Designing a minibinder against adenylyl-sulfate kinase

This site on an actinomycete adenylyl-sulfate kinase poses a mixed chemical problem. A tryptophan and several small hydrophobic residues lie beside acidic and basic side chains, so a binder has to cover greasy surface without stranding charges. All structures and binding effects here are computed, and none is measured.

Target sequence: MTLTADHPAVGALLVVSGLPGVGKTAVATEIARRVGGVHLSVDPVEEALLAAGLPPGWNLGVGAYEAVASMAAANVALGNTVVVDAVNDSEAARGTWSRVAEPVTFIVLTCSDPVEHRRRLEGRRRGFIRVPEPSWSKVCDRAANYVPWSGGYVEVDTCGLTVAEVCDRIGMKTPAAQRT

Starting binder, 94 residues: GLDVDFDNLTEEDLKKIAKNFGGSPEDVEEAIKLAKKAMKTKDPAKRASIINALKKVMKKIGIPPQPYGFSGKSDDDFDLEDANAFLVYLARFL

Predicted complex (target, then binder):
Amino acid sequence: MTLTADHPAVGALLVVSGLPGVGKTAVATEIARRVGGVHLSVDPVEEALLAAGLPPGWNLGVGAYEAVASMAAANVALGNTVVVDAVNDSEAARGTWSRVAEPVTFIVLTCSDPVEHRRRLEGRRRGFIRVPEPSWSKVCDRAANYVPWSGGYVEVDTCGLTVAEVCDRIGMKTPAAQRT
Amino acid sequence: GLDVDFDNLTEEDLKKIAKNFGGSPEDVEEAIKLAKKAMKTKDPAKRASIINALKKVMKKIGIPPQPYGFSGKSDDDFDLEDANAFLVYLARFL
């Protein structure tokens, strides 16, 4: 990292974080497209585990994070850039990613307008059968208990912005010059 | 099973675990004791009380008993399998 990231011996890890409904998956997908990276998302893994018959609970949630972390580590070791998306509302959750790679880039998405945030949450369609959509009141409870971020992270308020505009603010290059 | 001897953790072991979270080595030790006690307690009412105490200490050390993902459950559903998983999770930091 003291030089450039053009030719890393190991890959990089970017972690897109925030409450449900702020646009984490859409942004993580676009970052991965722009950097030629591998996108890994925790919620679909939780859905797959539930669909396989594992019971819901604390251990299932931890298991989904750890499964994604294992896949992220393998990709980082191959020299791939990995973009993870997860809520990451506790130090324990964030620690999952810090143990995968050094350094880790944490990107925190917020939505400052609660009307827009609620509309995004209630309007999204993820196609999950087992993982329920959280109610607005549950998201508010989670917001109230969301551990403040400390240390190095990039924060973007997504209110009023497109996915492309959010990625521009994070500093991700558009790959247009690489599409020829 | 549990390959780590949670009965013989040193102060250094507890510090290793605690530095990954927001609590103290003393809080980590208490959480470990409560999880072990819950697994040894057969009376459902006493066990539920111990699990409630464990959940409070887990919050204090930055490892919330609420599910990380959107499994649809609250910390009211935290049970013995979760307490065992919590101990397995802590062993990673030794």

The binder meets the site mainly through its fourth helix and the long loop before it.

1. The first mutant is G62->K/Y68->N/F93->D. In the binder loop, G62 makes a backbone hydrogen bond with target A92, and Y68 lies against target G61, V62, Y65, A92 and A93. F93, in helix 4, rests on target R99. Swapping these in is predicted to leave a far weaker binder than the start, with no reliable pose. Losing two aromatic rings may be responsible, though replacing the glycine could also strain the loop.

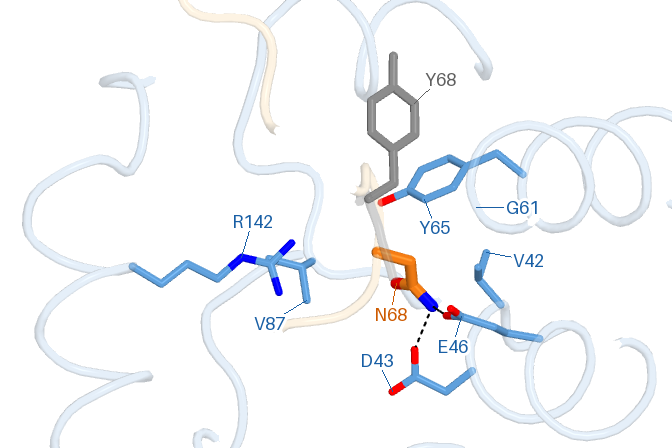
Y68->N near target G61, Y65 and R142, with the old side chain gray, the new one orange and target residues blue. The close-ups each come from a single predicted structure, whose polar contacts are dashed; the text goes by what most predictions agree on, which may be fewer bonds.

2. Next is F21->V/F70->E/E81->H. Loop residues F21 and F70 touch target A92 and target P20, D43, V131 and P134, respectively, while helical E81 grazes target N59. With these edits, the modelled binder holds about as firmly, and the starting design stays. E70 forms salt bridges with target R124 and R126 but sits near the like charge of D43, so gains and costs may cancel.

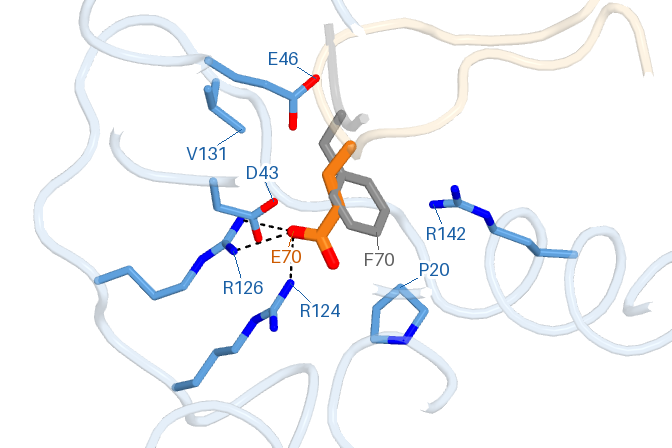
F70->E with target D43, R124 and R126.

3. In Q66->K/F78->V/R92->N, loop residues Q66 and F78 respectively skim and press against target W58, and helical R92 pairs with target E66. The combination greatly weakens predicted binding, and no dependable pose emerges. Giving up both a ring contact and a salt bridge is a plausible cause.

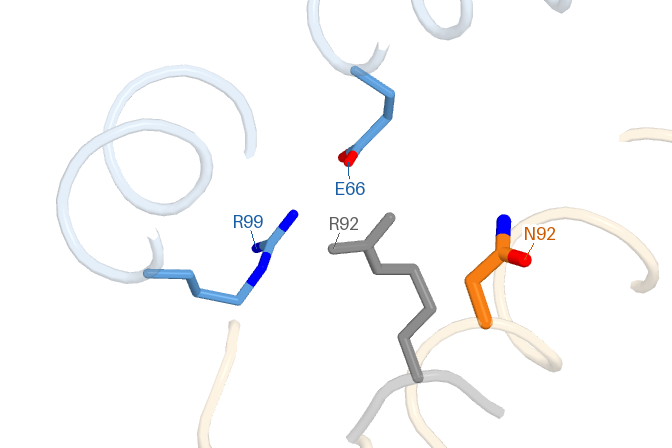
R92->N with target E66 and R99.

4. F70->L/G72->P replaces the loop ring beside target D43 and V131 and a glycine that brushes target P132. This mutant is expected to bind about as tightly as the start and is not kept. L70 still meets target D43 and V131 and adds F128, suggesting that position 70 need not be aromatic.

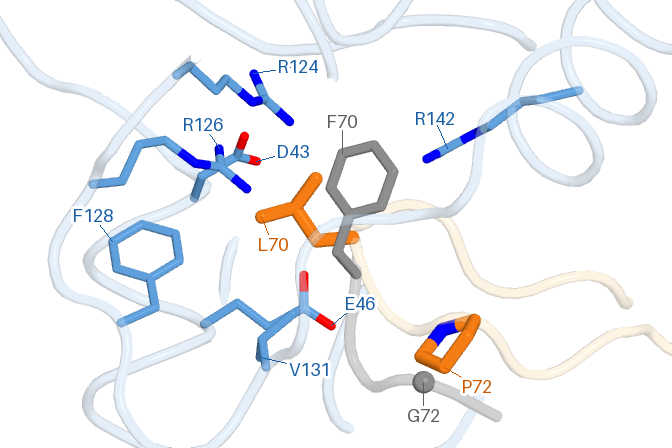
F70->L/G72->P with target D43, F128 and V131.

5. P67->A/Y68->F/F70->N changes the loop proline on target G57, the tyrosine on the target's V62 and Y65 patch, and the ring beside target D43. For predicted binding the set is beneficial, and it becomes the best design so far. F68 keeps the patch and also reaches target W58, while A67 makes only glancing contacts and N70 has no stable partner. Shedding a hydroxyl may suit this hydrophobic surface, but no edit is isolated.

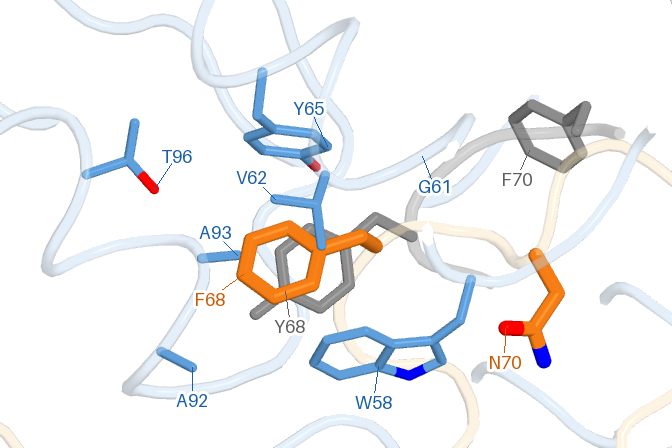
Y68->F/F70->N with target W58, V62 and Y65.

6. In F78->Y/Y89->E, binder F78 now only grazes target W58, whereas Y89, in helix 4, covers target W58 and V62. The swap yields a much weaker binder in the prediction, without a trustworthy pose. A carboxylate against hydrophobic side chains is the likelier problem.

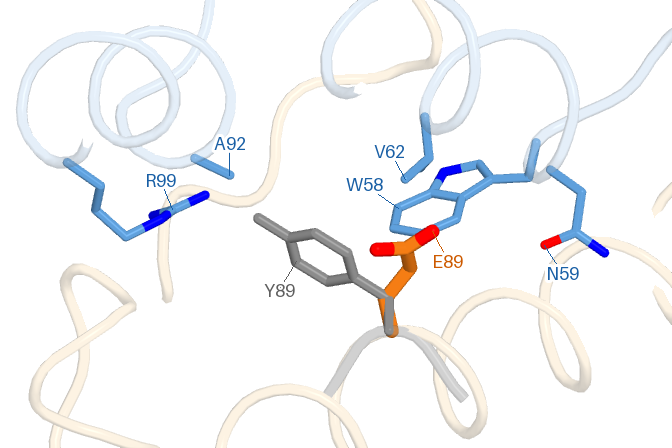
Y89->E, laid onto the earlier design's pose, with target W58 and V62.

7. N70->Q/Y89->F/R92->F alters the unpartnered loop asparagine, the tyrosine on target W58 and V62, and the arginine paired with target E66. The binder is computed to hold far less firmly and cannot be placed with confidence. As in mutant 3, the salt bridge is removed, which implicates binder R92 without isolating it.

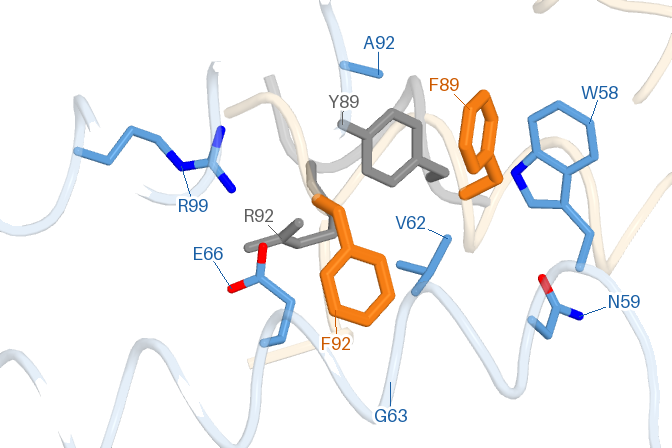
Y89->F/R92->F with target W58, V62 and E66.

8. I63->V/F68->M trims a loop residue touching target W58 and A92 and replaces the ring on the hydrophobic patch. The pair improves predicted binding and is carried forward. V63 keeps both partners, and M68 covers target V62, Y65, A92 and A93 while its backbone bonds to R142. Binder N70 gains hydrogen bonds to target D43 and E46, so the loop may be seating better.

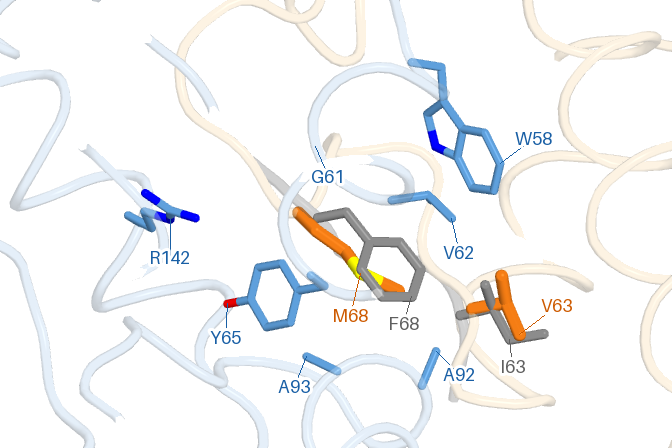
I63->V/F68->M with target W58, Y65, A92 and R142.

9. V63->I/M68->F/K73->F reverses those two edits, at target W58 and the patch, and replaces a loop lysine with no lasting contact. This mutant is predicted to bind less tightly than the best design so far and is dropped. The pose shifts, with F73 reaching target L50, P56, L60 and P132. Binder I63 misses target W58, and binder N70 loses hydrogen bonds to target E46 and R142, which may outweigh the new packing.

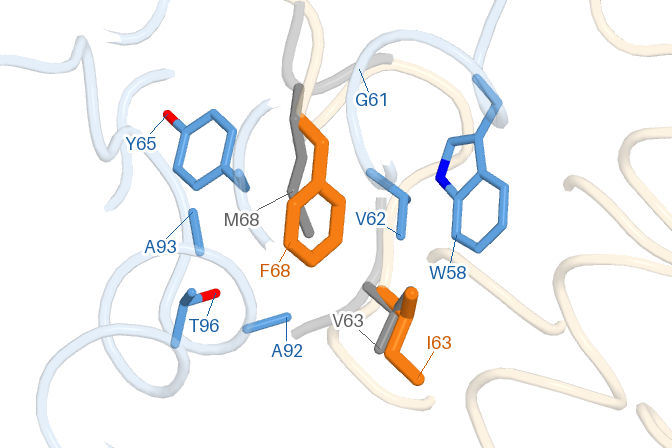
V63->I/M68->F with target W58, Y65 and A92.

10. M68->F/K73->F/A85->G changes the methionine on the patch, the free lysine, and a helix 4 alanine resting on target N59. For computed binding this is beneficial, and all three edits are kept. In a shifted pose, F68 regains target W58 and G61, and F73 lies on target E46, P56, G57 and L60. Mutant 9 has both rings too, so their value appears to depend on binder V63, G85 or both, perhaps because smaller residues allow a closer fit.

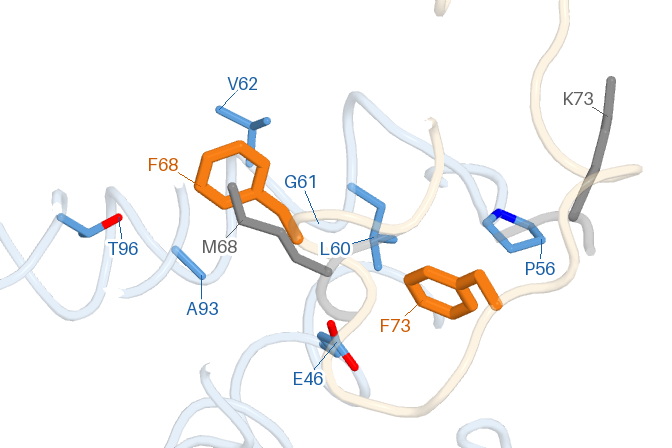
M68->F/K73->F with target E46, P56, L60 and V62.

11. F68->V/F78->L/D82->V replaces two loop rings touching target W58 and a helix 4 aspartate that hydrogen-bonds to target W58 and N59. These swaps are expected to leave a far weaker binder, and its placement is uncertain. Smaller side chains probably cover the tryptophan poorly, and valine cannot supply the aspartate's hydrogen bonds.

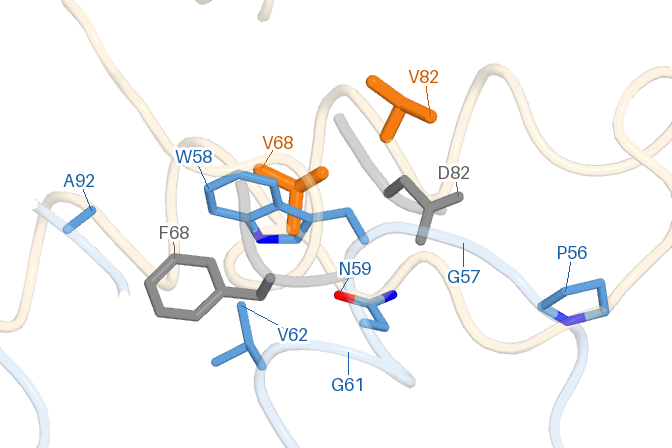
F68->V/D82->V, laid onto the earlier design's pose, with target W58, N59 and V62.

12. A67->I/N70->F/F73->M lies wholly in the loop. Binder A67 bonds through its backbone to target S90, N70 hydrogen-bonds to target D43, Y65 and the V87 backbone, and F73 covers target P56 and L60. The modelled binder holds far less firmly. The pose moves, with F70 taking over much of the F73 site and M73 turning toward target G57 and W58. The added hydrophobic contact apparently cannot replace the asparagine's polar network.

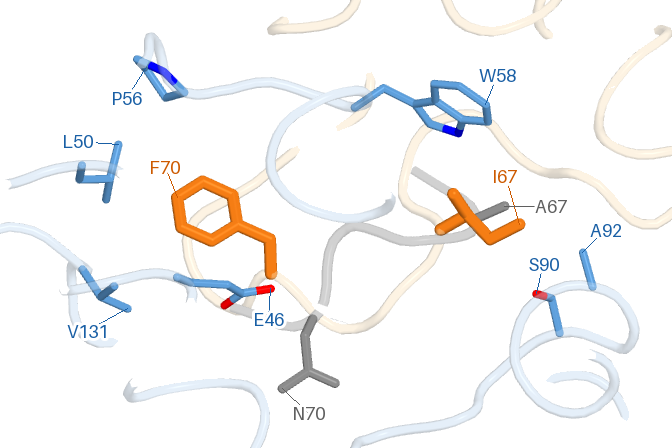
A67->I/N70->F with target E46, P56, W58 and S90.

13. F73->L/F78->I makes aliphatic the loop rings lying on target P56 and W58, respectively. This sharply weakens predicted binding. The pose shifts and neither new side chain keeps a stable contact, suggesting that hydrophobicity alone cannot replace a ring's reach and flat face.

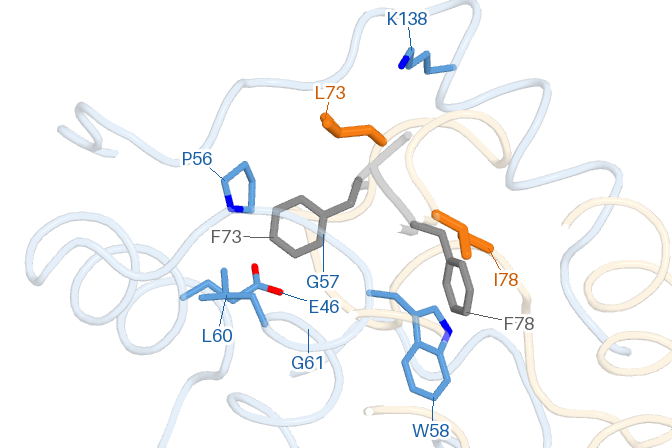
F73->L/F78->I with target P56, W58 and L60.

14. F73->A/E81->L/F86->Y removes the ring on target P56 and L60. In helix 4, the E81 backbone bonds to target N59, and F86 touches target W58. The mutant is computed to bind far less tightly than the best design so far. Y86 still meets target W58, but A73 loses contact, the pose moves, and binder N70 leaves target V42 and Y65. The missing ring may have been bracing the loop.

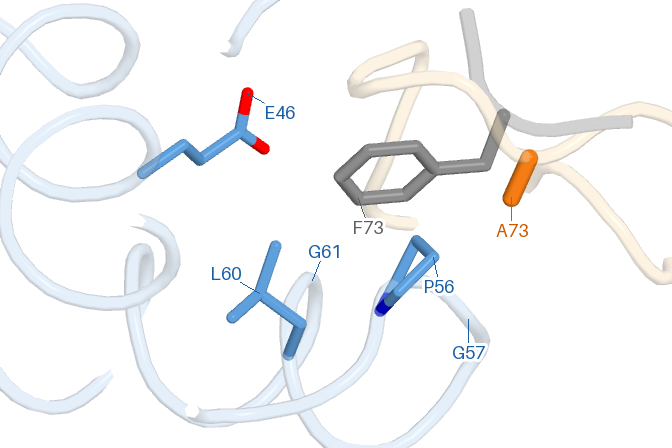
F73->A with target E46, P56 and L60.

15. F73->R/F78->M puts flexible chains in place of the loop rings on target P56 and W58. For predicted binding this is strongly detrimental. R73 touches target P56 and G57 but forms no salt bridge with E46, and M78 finds no steady partner. Length seems a poor substitute for aromatic shape at one or both positions.

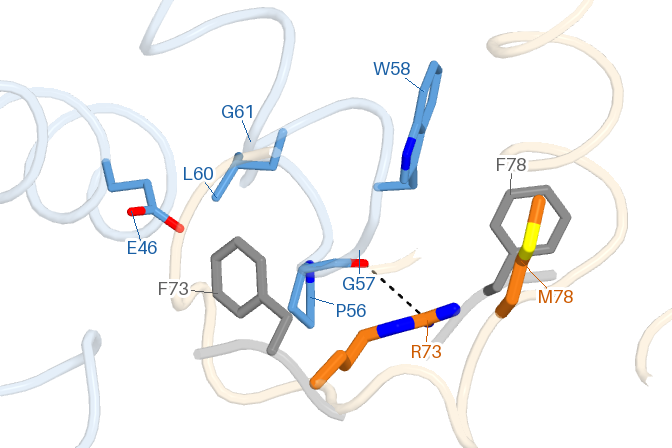
F73->R/F78->M with target E46, P56 and W58.

The best design overall is mutant 10, which carries I63->V/P67->A/Y68->F/F70->N/K73->F/A85->G. It is predicted to bind far better than the start, with a confidently modelled interface.

Final sequence: GLDVDFDNLTEEDLKKIAKNFGGSPEDVEEAIKLAKKAMKTKDPAKRASIINALKKVMKKIGVPPQAFGNSGFSDDDFDLEDANGFLVYLARFL

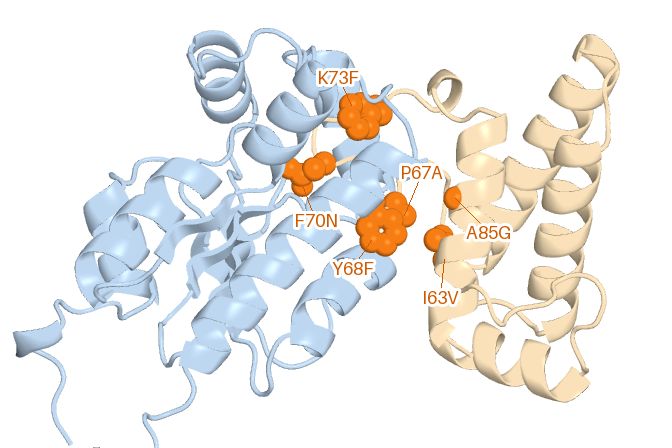
The final complex, with the target pale blue, the binder pale orange and side chains that differ from the start as orange spheres.

The predictions favor a hydrophobic collar around target W58, supplied by binder M58, V63, F68, F78, F86 and Y89. Position 68 suits a large nonpolar side chain over target V62 and Y65, either phenylalanine or, in one setting, methionine. Phenylalanine at 73 covers target P56 and L60 and is favored alongside the binder's small V63 and G85.

Polar anchors complete the interface: binder N70 bonds to target D43, Y65 and V87, binder S71 to target E46, binder D82 to target W58 and N59, and binder R92 to target E66. Position 70 appears tolerant early on, but much less so once its network forms. Although the edits come in groups, the predictions argue against replacing the rings at 73 and 78, putting small or polar residues at 68, charging position 89, or giving up the anchors at 70, 82 and 92.